# Substitutions in a minibinder against a bacterial SprT-like protein

The target was a bacterial protein of the SprT-like family.

Target sequence: MVFWSRPLDAQEQAFVRTHFGASLDALLPRMRLYLRRLGDTRRALSMNGGRIFMPRAFFMQSDPRQPLRLSHPQIAGIFAHELLHQWQRLQGMPVTRQAAWLQFKALCTRGDPYAYERCDDPRRMLQRFVHAQVEQQGQMWEDHVRACVAGQGDAAGALIAAHVRGT

Its site combined an arginine-rich loop, strands with exposed hydrophobic side chains, and a helix bearing aromatic, aliphatic and basic residues. The 72-residue minibinder met this surface with an N-terminal loop and three helices.

Starting design: MKLGDVDLSDLSPEEANAAIALILSMQLRAALDDAPTSPDARRRARIYRAALVAHLRRHPGVFADYIRRHQQ

This is the structural model for those sequences.
């Protein structure tokens, strides 16, 4: 069975280059967007091989053939979170297994698998990013990109972005 | 094997088992978040919980490395 999907369009590819620099180039031509269809269709999901499942409401006019609504800070942040999981896979991180464990542990403990400790020191925040588990790292990146699209970037986000870009 | 809108046919058995656990855990959490005010979400939560439990019973090793780490 073949599910409908499409490659990233030019605006979406520019978004990837803006935030990740060249660090996703190995995967970018093979990335595909899928529509979330079953279960909780309001949540995005990232799978191996550049497969990114997005809610219908995140596309312009709720039409998956149209661009993602990337000028909307919340949607841009969520897309960046799923893209970071692709970056993590390229770094050799065990994204699917670790994410599964974090989500399961959060169920059992009624915890938040995305939670991370914030502080005002940009260098300490960078170290937290570097050593974070995959969902915390994704949430930190999401918060950074959401802030950038909203015009609210900061020094911690700039250091994290330099690390992700490999500059 | 089918799991909502995700095709798992290209994954190794180990990767597929982790992906199923991930998706079921996320869907169960989402349903539980809505359950206090939605009978439909309560129904979905029961379905996802049963599926997750059955999956973990069939594949007890899916979290083995992480369980060992947490026992320290």
């Amino acid at each position: 069975m073949v599910f409908w999907s499409r490659p990233l369009d030019a605006q979406e590819q520019a978004f990837v280059r803006t935030h990740f620099g060249a660090s996703l180039d190995a995967l970018l031509p093979r990335m595909r967007l899928y529509l979330r269809r079953l279960g909780d269709t309001r949540r995005a999901l990232s799978m191996n091989g550049g497969r990114i499942f997005m809610p219908r409401a995140f596309f312009m006019q709720s039409d998956p053939r149209q661009p993602l609504r990337l000028s909307h800070p919340q949607i841009a942040g969520i897309f960046a979170h799923e893209l970071l999981h692709q970056w993590q896979r390229l770094q050799g991180m065990p994204v699917t297994r670790q994410a599964a464990w974090l989500q399961f542990k959060a169920l059992c403990t009624r915890g938040d698998p995305y939670a991370y400790e914030r502080c005002d020191d940009p260098r300490r925040m960078l170290q937290r990013f570097v050593h974070a588990q995959v969902e915390q790292q994704g949430q930190m990146w999401e918060d950074h990109v959401r802030a950038c699209v909203a015009g609210q970037g900061d020094a911690a986000g700039a250091l994290i972005a330099a690390h992700v870009r490999g500059t | 094997m089918k799991l909502g809108d995700v095709d798992l046919s290209d994954l190794s058995p180990e990767e597929a088992n982790a992906a199923i656990a991930l998706i079921l855990s996320m869907q169960l959490r989402a349903a539980l978040d809505d359950a206090p005010t939605s009978p439909d979400a309560r129904r979905r939560a029961r379905i996802y919980r049963a599926a997750l439990v059955a999956h973990l019973r069939r594949h007890p090793g899916v979290f083995a490395d992480y369980i060992r780490r947490h026992q320290q």

All structures described here were computed, and each effect on binding came from a calculated assessment of the interface, with no experiment behind it.

## Leu22→Trp/Leu28→Phe/Tyr66→Asn

In the starting binder, Leu22 lay against target Ala99, Ala100 and Gln103, Leu28 against target Leu107, and Tyr66 against target Arg97, Gln98 and Trp101. The mutant ranked far worse than the start and could not be placed reliably on the target. Tryptophan may have crowded the target helix, but the three substitutions were not separated.

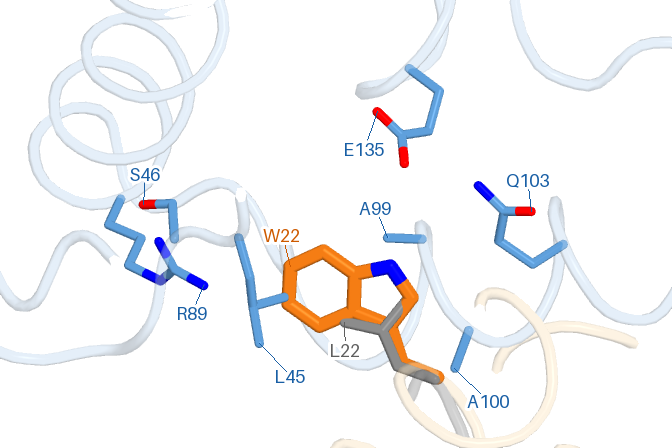
Binder Leu22→Trp near target Ala99, Ala100 and Gln103, with the old side chain gray, the new one orange and target residues blue. Here and below, any dashes link polar atoms that lie close in one sampled model; a bond that most other predictions lack is treated as absent in the text.

## Arg29→Glu

Arg29, on the binder's first helix, hydrogen-bonded to target Gln103 and rested on Leu107 and Pro113. With glutamate there, predicted affinity decreased sharply. No dependable pose emerged, which suggested that glutamate could not make up for arginine's contacts in this setting.

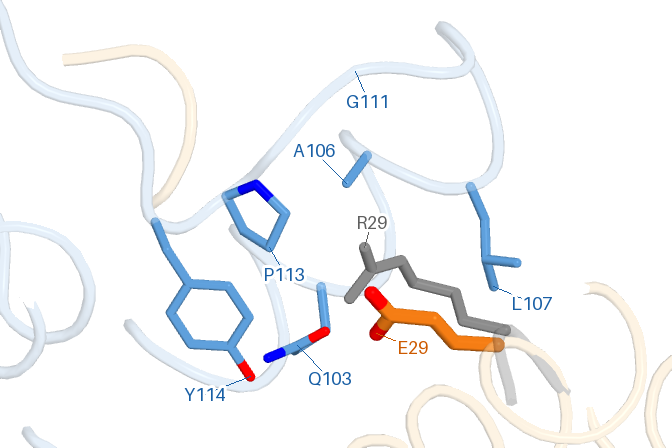
Arg29→Glu laid onto the earlier pose, beside target Gln103, Leu107 and Pro113.

## Asp65→Met

Asp65, on the binder's third helix, formed a salt bridge with target Arg97. The methionine mutant was predicted to bind far worse than the start, and its placement was uncertain. Methionine has no charge and accepts hydrogen bonds poorly, so the likely cost was the loss of a polar partner for the arginine.

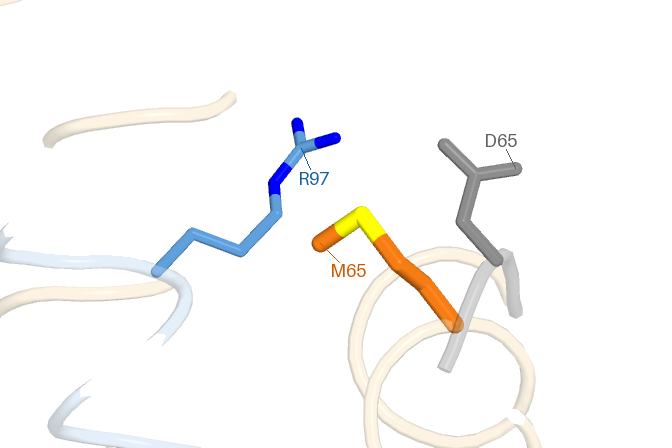
Asp65→Met superimposed on the earlier pose, beside target Arg97.

## Asn17→Lys/Met26→Arg/Val62→Phe

Binder Met26 packed against target Leu45 and Gln103, whereas binder Val62 only grazed target Arg97 and binder Asn17 had no lasting contact. Predicted binding was greatly reduced, and the model gave no clear arrangement. A charge forced against the hydrophobic Leu45 was a plausible cause, though the other substitutions may have contributed.

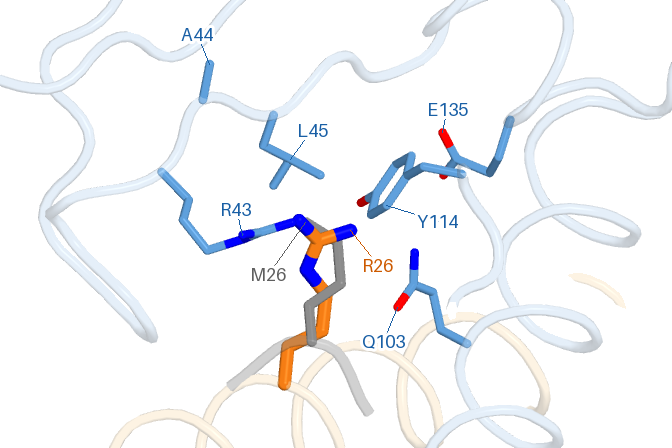
Met26→Arg near target Arg43, Leu45 and Gln103.

## Ala21→Ile/Ser25→Thr/Arg49→Ser

Binder Ala21 brushed target Ala100, binder Ser25 met target Gln103, and binder Arg49 had no steady partner on the target. This mutant ranked about level with the start, which was retained. Thr25 additionally reached target Leu107, but Ile21 remained marginal and Ser49 stayed out of contact, so the interface had probably changed too little to matter.

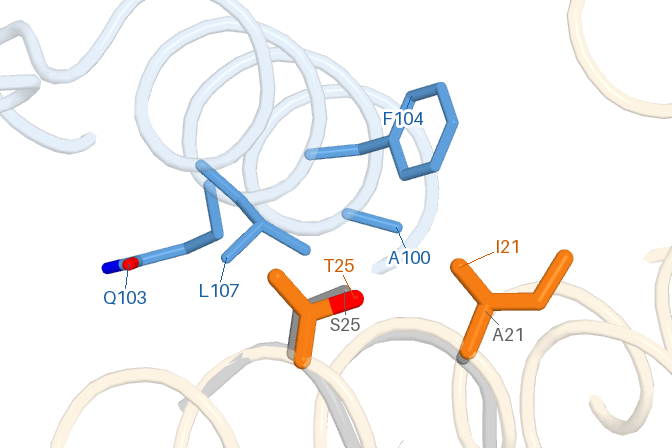
Ser25→Thr and Ala21→Ile facing target Ala100, Gln103 and Leu107.

## Gly4→Tyr/Met26→Tyr/Val62→Trp

Aromatic residues replaced binder Gly4, lightly touching target Phe3 and Leu38; Met26, seated on target Leu45 and Gln103; and Val62, at the edge of target Arg97. The mutant ranked far below the start and yielded no trustworthy complex. The rings may have been too bulky, particularly at position 26, but none was tested alone.

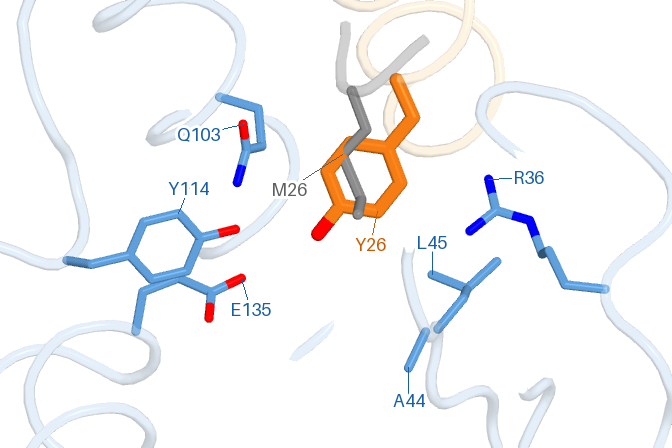
Met26→Tyr among target Ala44, Leu45, Gln103 and Tyr114.

## Leu11→Asp

Leu11, in the binder's N-terminal loop, leaned on target Asn48. Predicted affinity increased greatly with aspartate, and this mutant became the best design so far. Asp11 formed a salt bridge with target Arg51. Elsewhere, binder Glu15 gained packing and a hydrogen bond with target Thr96, and binder Lys2 reached target Met1. Leucine had offered only nonpolar contact to a polar patch, whereas a carboxylate could complement the arginine in both charge and hydrogen bonding, the likely source of the gain.

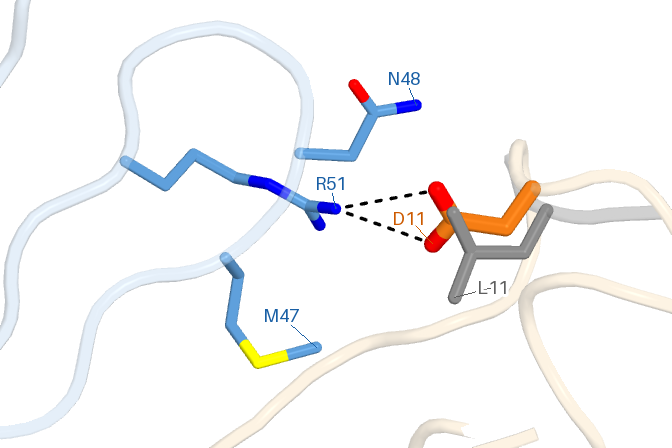
Leu11→Asp beside target Met47, Asn48 and Arg51.

## Asp5→Met/Glu15→Thr/Arg29→Gln

With Asp11 carried forward, binder Asp5 paired with target Arg36 and hydrogen-bonded to the Arg37 backbone. Binder Glu15 engaged target Asn48 and Thr96, while binder Arg29 met target Gln103, Ala106, Leu107 and Pro113. Replacing all three reduced predicted binding severely and left no credible pose. The simultaneous loss of several polar interactions probably contributed.

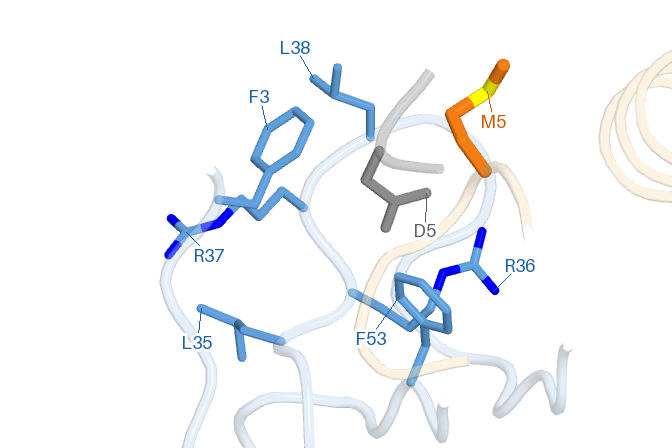
Asp5→Met placed on the earlier pose, near target Arg36, Arg37 and Leu38.

## Ala18→Leu/Phe63→Tyr

Binder Ala18 sat against target Thr96 and Arg97, and binder Phe63 against target Ala100, Trp101 and Phe104. The mutant ranked worse than the best design so far. Tyr63 kept the packing and added a hydrogen bond to the target Ala100 backbone, while Leu18 lost touch with target Thr96. Leucine may have been too large, or burying the hydroxyl may have cost more than its hydrogen bond returned.

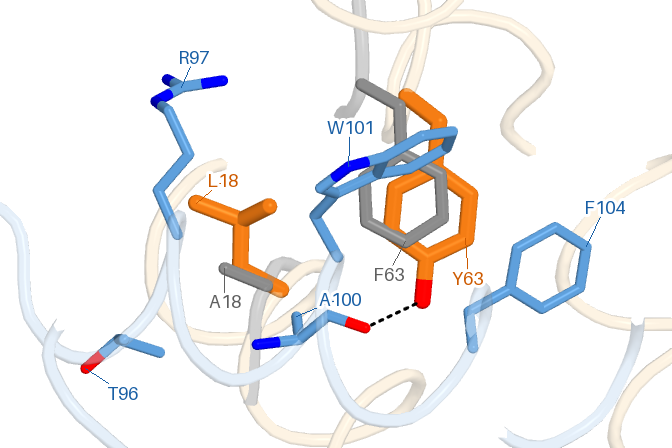
Phe63→Tyr and Ala18→Leu along target Thr96, Arg97, Ala100, Trp101 and Phe104.

## Gln27→Asn/Tyr66→Met

Binder Gln27 skimmed the target loop around Gly39, and binder Tyr66 covered target Arg97, Gln98 and Trp101. Predicted binding was essentially unchanged, and the mutant was set aside. Asn27 packed against target Gly39 and hydrogen-bonded to the Asp40 backbone. Met66 preserved tyrosine's contacts and added target Pro94, suggesting that this position did not require a ring.

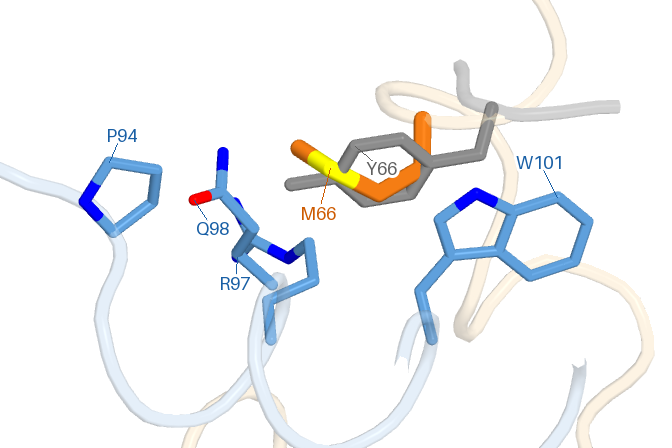
Tyr66→Met against target Pro94, Arg97, Gln98 and Trp101.

## Tyr66→Glu/His70→Glu

On the binder's third helix, Tyr66 still lay over target Arg97, Gln98 and Trp101, while His70 had no persistent contact in this design. The double glutamate mutant was predicted to bind better and became the best design so far. Glu66 kept tyrosine's packing partners. Glu70 formed a salt bridge with target Lys105, and both packed against and hydrogen-bonded to Trp101. Acidic side chains plausibly suited this basic face of the target helix, although the gain belonged to the pair.

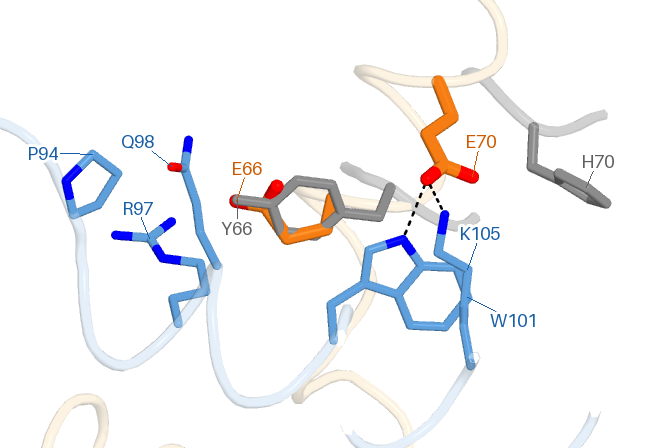
Tyr66→Glu and His70→Glu facing target Arg97, Gln98, Trp101 and Lys105.

## Asp5→Leu/Glu15→Lys

In the binder now carrying Asp11, Glu66 and Glu70, Asp5 held target Arg36 and the Arg37 backbone, and Glu15 hydrogen-bonded to target Asn48 and Thr96. Predicted affinity decreased when both were replaced. The pose shifted, with Leu5 settling on target Met47 and Lys15 scarcely reaching target Thr96 and Arg97. Binder Val6 left target Phe53, and binder Asp7 lost its backbone hydrogen bond to target Arg51. One or both acids had probably helped to keep the binder's loop in register.

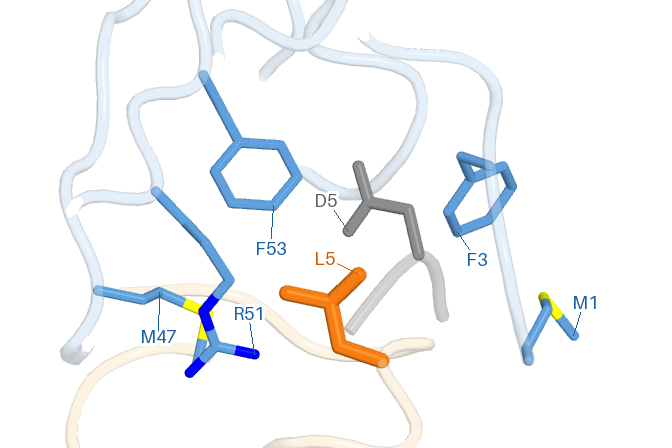
Asp5→Leu near target Met47, Arg51 and Phe53, with the old binder laid onto the new pose.

## Gly4→Ile/Gln27→Asn/Arg29→Asp

Binder Gly4 and Gln27 made only glancing contacts. Binder Arg29 hydrogen-bonded to target Gln103 and the Gly111 backbone, and lay on Ala106, Leu107 and Pro113. The mutant ranked better, and all three substitutions were carried forward. Asp29 formed a salt bridge with target Arg43, Asn27 hydrogen-bonded to the target Asp40 backbone, and Ile4 merely brushed target Leu38. Binder Met26 also gained contact with target Arg43.

The new salt bridge may have helped, but charge alone was an insufficient explanation, since Arg29→Glu had ranked far worse in the starting design. Side-chain length or the other substitutions now present could have made the difference.

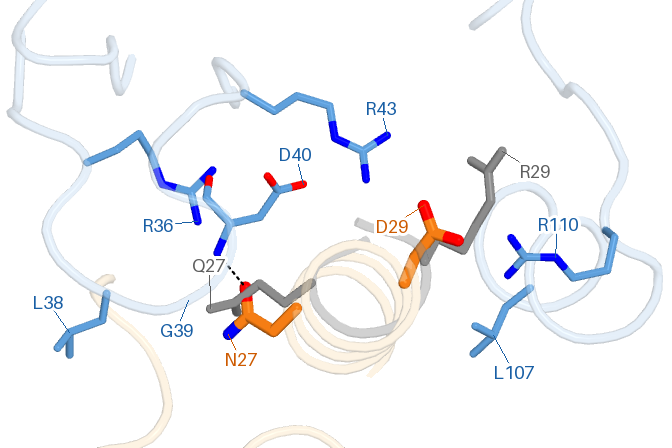
Arg29→Asp and Gln27→Asn near target Gly39, Asp40, Arg43 and Leu107.

## Asp11→Trp/Asp34→Glu/Asp65→Gln

Binder Asp11, Asp34 and Asp65 formed salt bridges with target Arg51, Arg42 and Arg97, respectively. Predicted binding was reduced relative to the best design so far. Glu34 kept its bridge and Gln65 hydrogen-bonded to target Arg97, but Trp11 lay on target Met47 and Asn48. Although binder Asp10 took over target Arg51, binder Asp5 lost its bonds to target Arg36 and Arg37. Disturbance of the binder's loop seemed the likeliest cause.

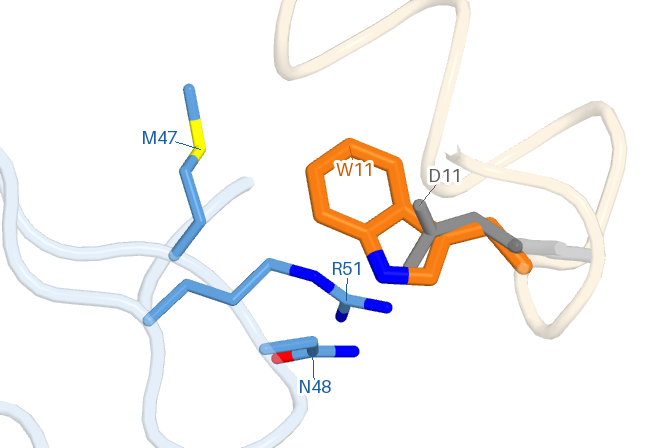
Asp11→Trp beside target Met47, Asn48 and Arg51.

## Glu15→Asn/Met26→Leu/Phe63→Val

Binder Glu15 contacted target Asn48 and Thr96, Met26 spanned target Arg43, Leu45 and Gln103, and Phe63 rested on target Ala100, Trp101 and Phe104. This mutant was predicted to bind worse. Asn15 hydrogen-bonded to target Asn48 but lost Thr96, Leu26 lost target Leu45, and Val63 retained only target Trp101. Each shorter side chain apparently failed to reach part of its former surface.

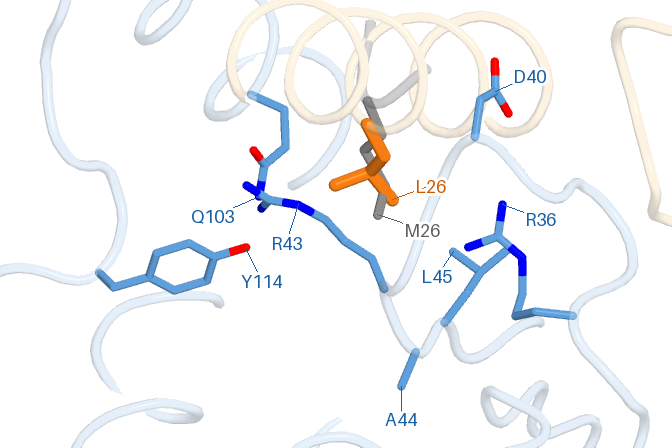
Met26→Leu near target Arg43, Leu45 and Gln103.

## Asp65→Gln

Binder Asp65, the salt-bridge partner of target Arg97, was next changed to glutamine alone. Predicted affinity stayed about the same, and aspartate was kept. Gln65 hydrogen-bonded to the arginine and packed against it. Together with the earlier methionine mutant, this suggested that a polar partner mattered more here than a formal charge.

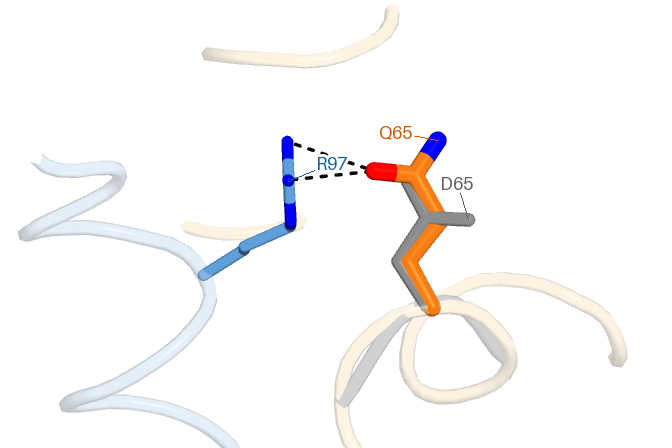
Asp65→Gln beside target Arg97.

## Leu28→Asp

Binder Leu28 made a hydrophobic contact with target Leu107. The aspartate mutant ranked below the best design so far. Asp28 found no steady partner, and farther along the helix binder Ala30 lost target Asp40 and binder Asp34 lost its bridge to target Arg42. A carboxylate was presumably ill suited to facing leucine, even within a largely basic site.

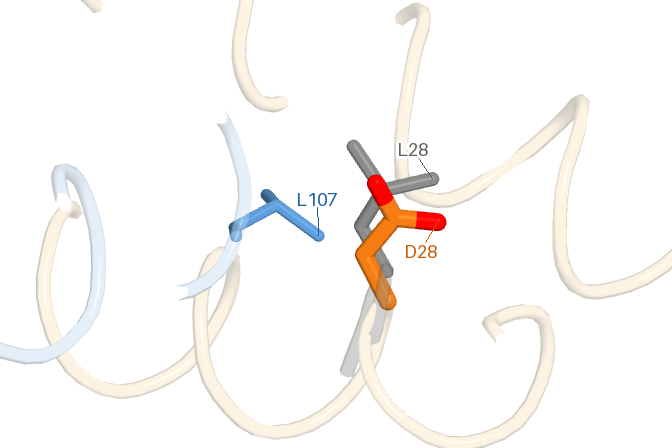
Leu28→Asp opposite target Leu107.

## Met26→Ile/Glu66→Met

Binder Met26 touched target Arg43, Leu45 and Gln103, while binder Glu66 lay on target Arg97, Gln98 and Trp101 and hydrogen-bonded to Gln98. The ranking hardly moved, and neither substitution was adopted. Ile26 lost target Leu45, and Met66 traded the hydrogen bond for contact with target Pro94. The bridge from binder Asp29 to target Arg43 disappeared as one formed from binder Glu14 to target Arg97. Gains and losses may have cancelled.

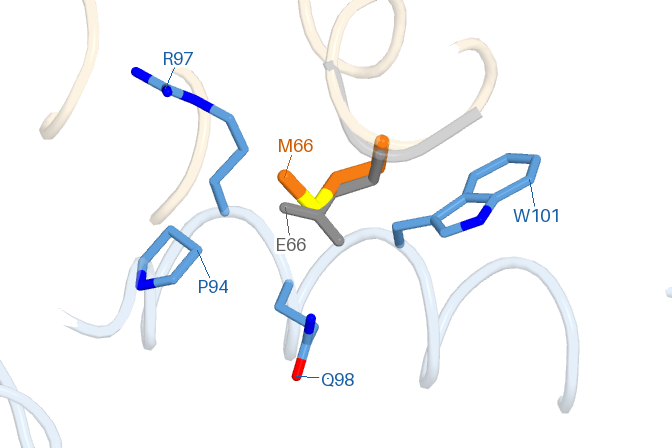
Glu66→Met against target Pro94, Arg97, Gln98 and Trp101.

## Asp5→Tyr/Val6→Leu

Binder Asp5 paired with target Arg36 and hydrogen-bonded to the backbone of Arg37 and Leu38, while binder Val6 sat on target Met47 and Phe53. Predicted affinity decreased in the double mutant. Tyr5 packed against target Phe3, Arg37, Leu38 and Phe53, and Leu6 added target Arg51 to valine's contacts. Broader packing apparently did not repay the loss of aspartate's polar bonds.

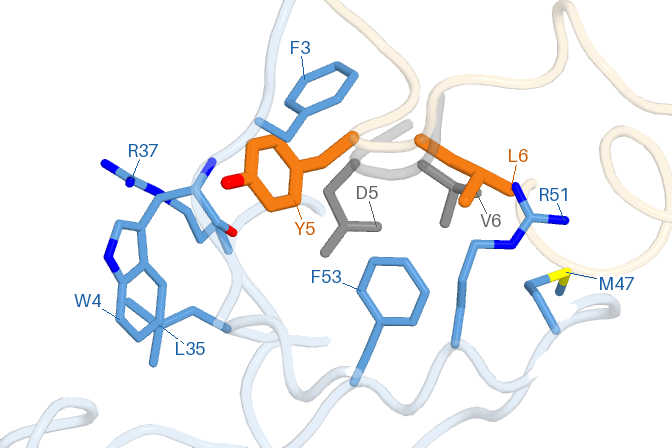
Asp5→Tyr and Val6→Leu among target Phe3, Arg37, Met47, Arg51 and Phe53.

## The final design and what the target favored

The best design overall carried Gly4→Ile/Leu11→Asp/Gln27→Asn/Arg29→Asp/Tyr66→Glu/His70→Glu. It ranked far better than the start, and its interface was predicted with confidence.

Final design: MKLIDVDLSDDSPEEANAAIALILSMNLDAALDDAPTSPDARRRARIYRAALVAHLRRHPGVFADEIRREQQ

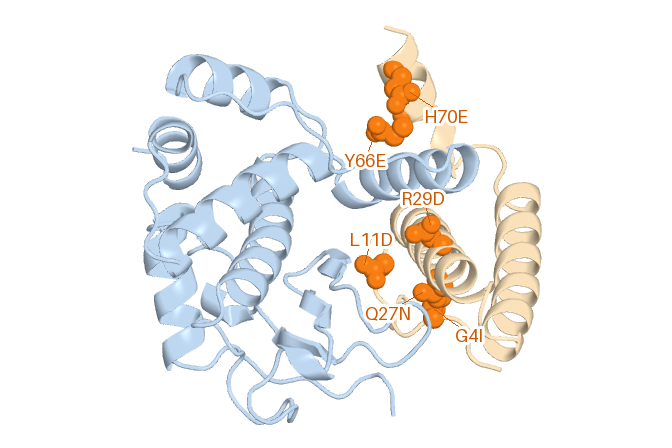
The whole final complex, with the target pale blue, the binder pale orange and side chains that differ from the start as orange spheres.

The predictions favored acidic side chains placed opposite the target's basic ones. The clearest case was binder Asp11 with target Arg51. Binder Asp5, Asp29, Asp34 and Glu70 likewise paired with target Arg36, Arg43, Arg42 and Lys105, respectively, though their contributions were never isolated. Binder position 65 accepted either aspartate or glutamine opposite target Arg97, and binder Glu15 and Asn27 supplied further hydrogen bonds.

Between these polar contacts, the favored designs kept closely fitted nonpolar residues: Val6 on target Met47 and Phe53, a small Ala18 against the target helix, Leu22 and Met26 on target Leu45 and Gln103, Leu28 on target Leu107, and Phe63 on target Trp101 and Phe104. Binder position 66 was more permissive, packing as tyrosine, methionine or glutamate.

The predictions argued against methionine at binder position 65, aspartate at 28 and, in the starting design, glutamate at 29. Less directly, from combined substitutions, they disfavored hydrophobic replacements for Asp5, tryptophan at 11 or 22, arginine or tyrosine at 26, and changes to Phe63. They rewarded negative charge where it could reach a basic partner while leaving the hydrophobic packing intact.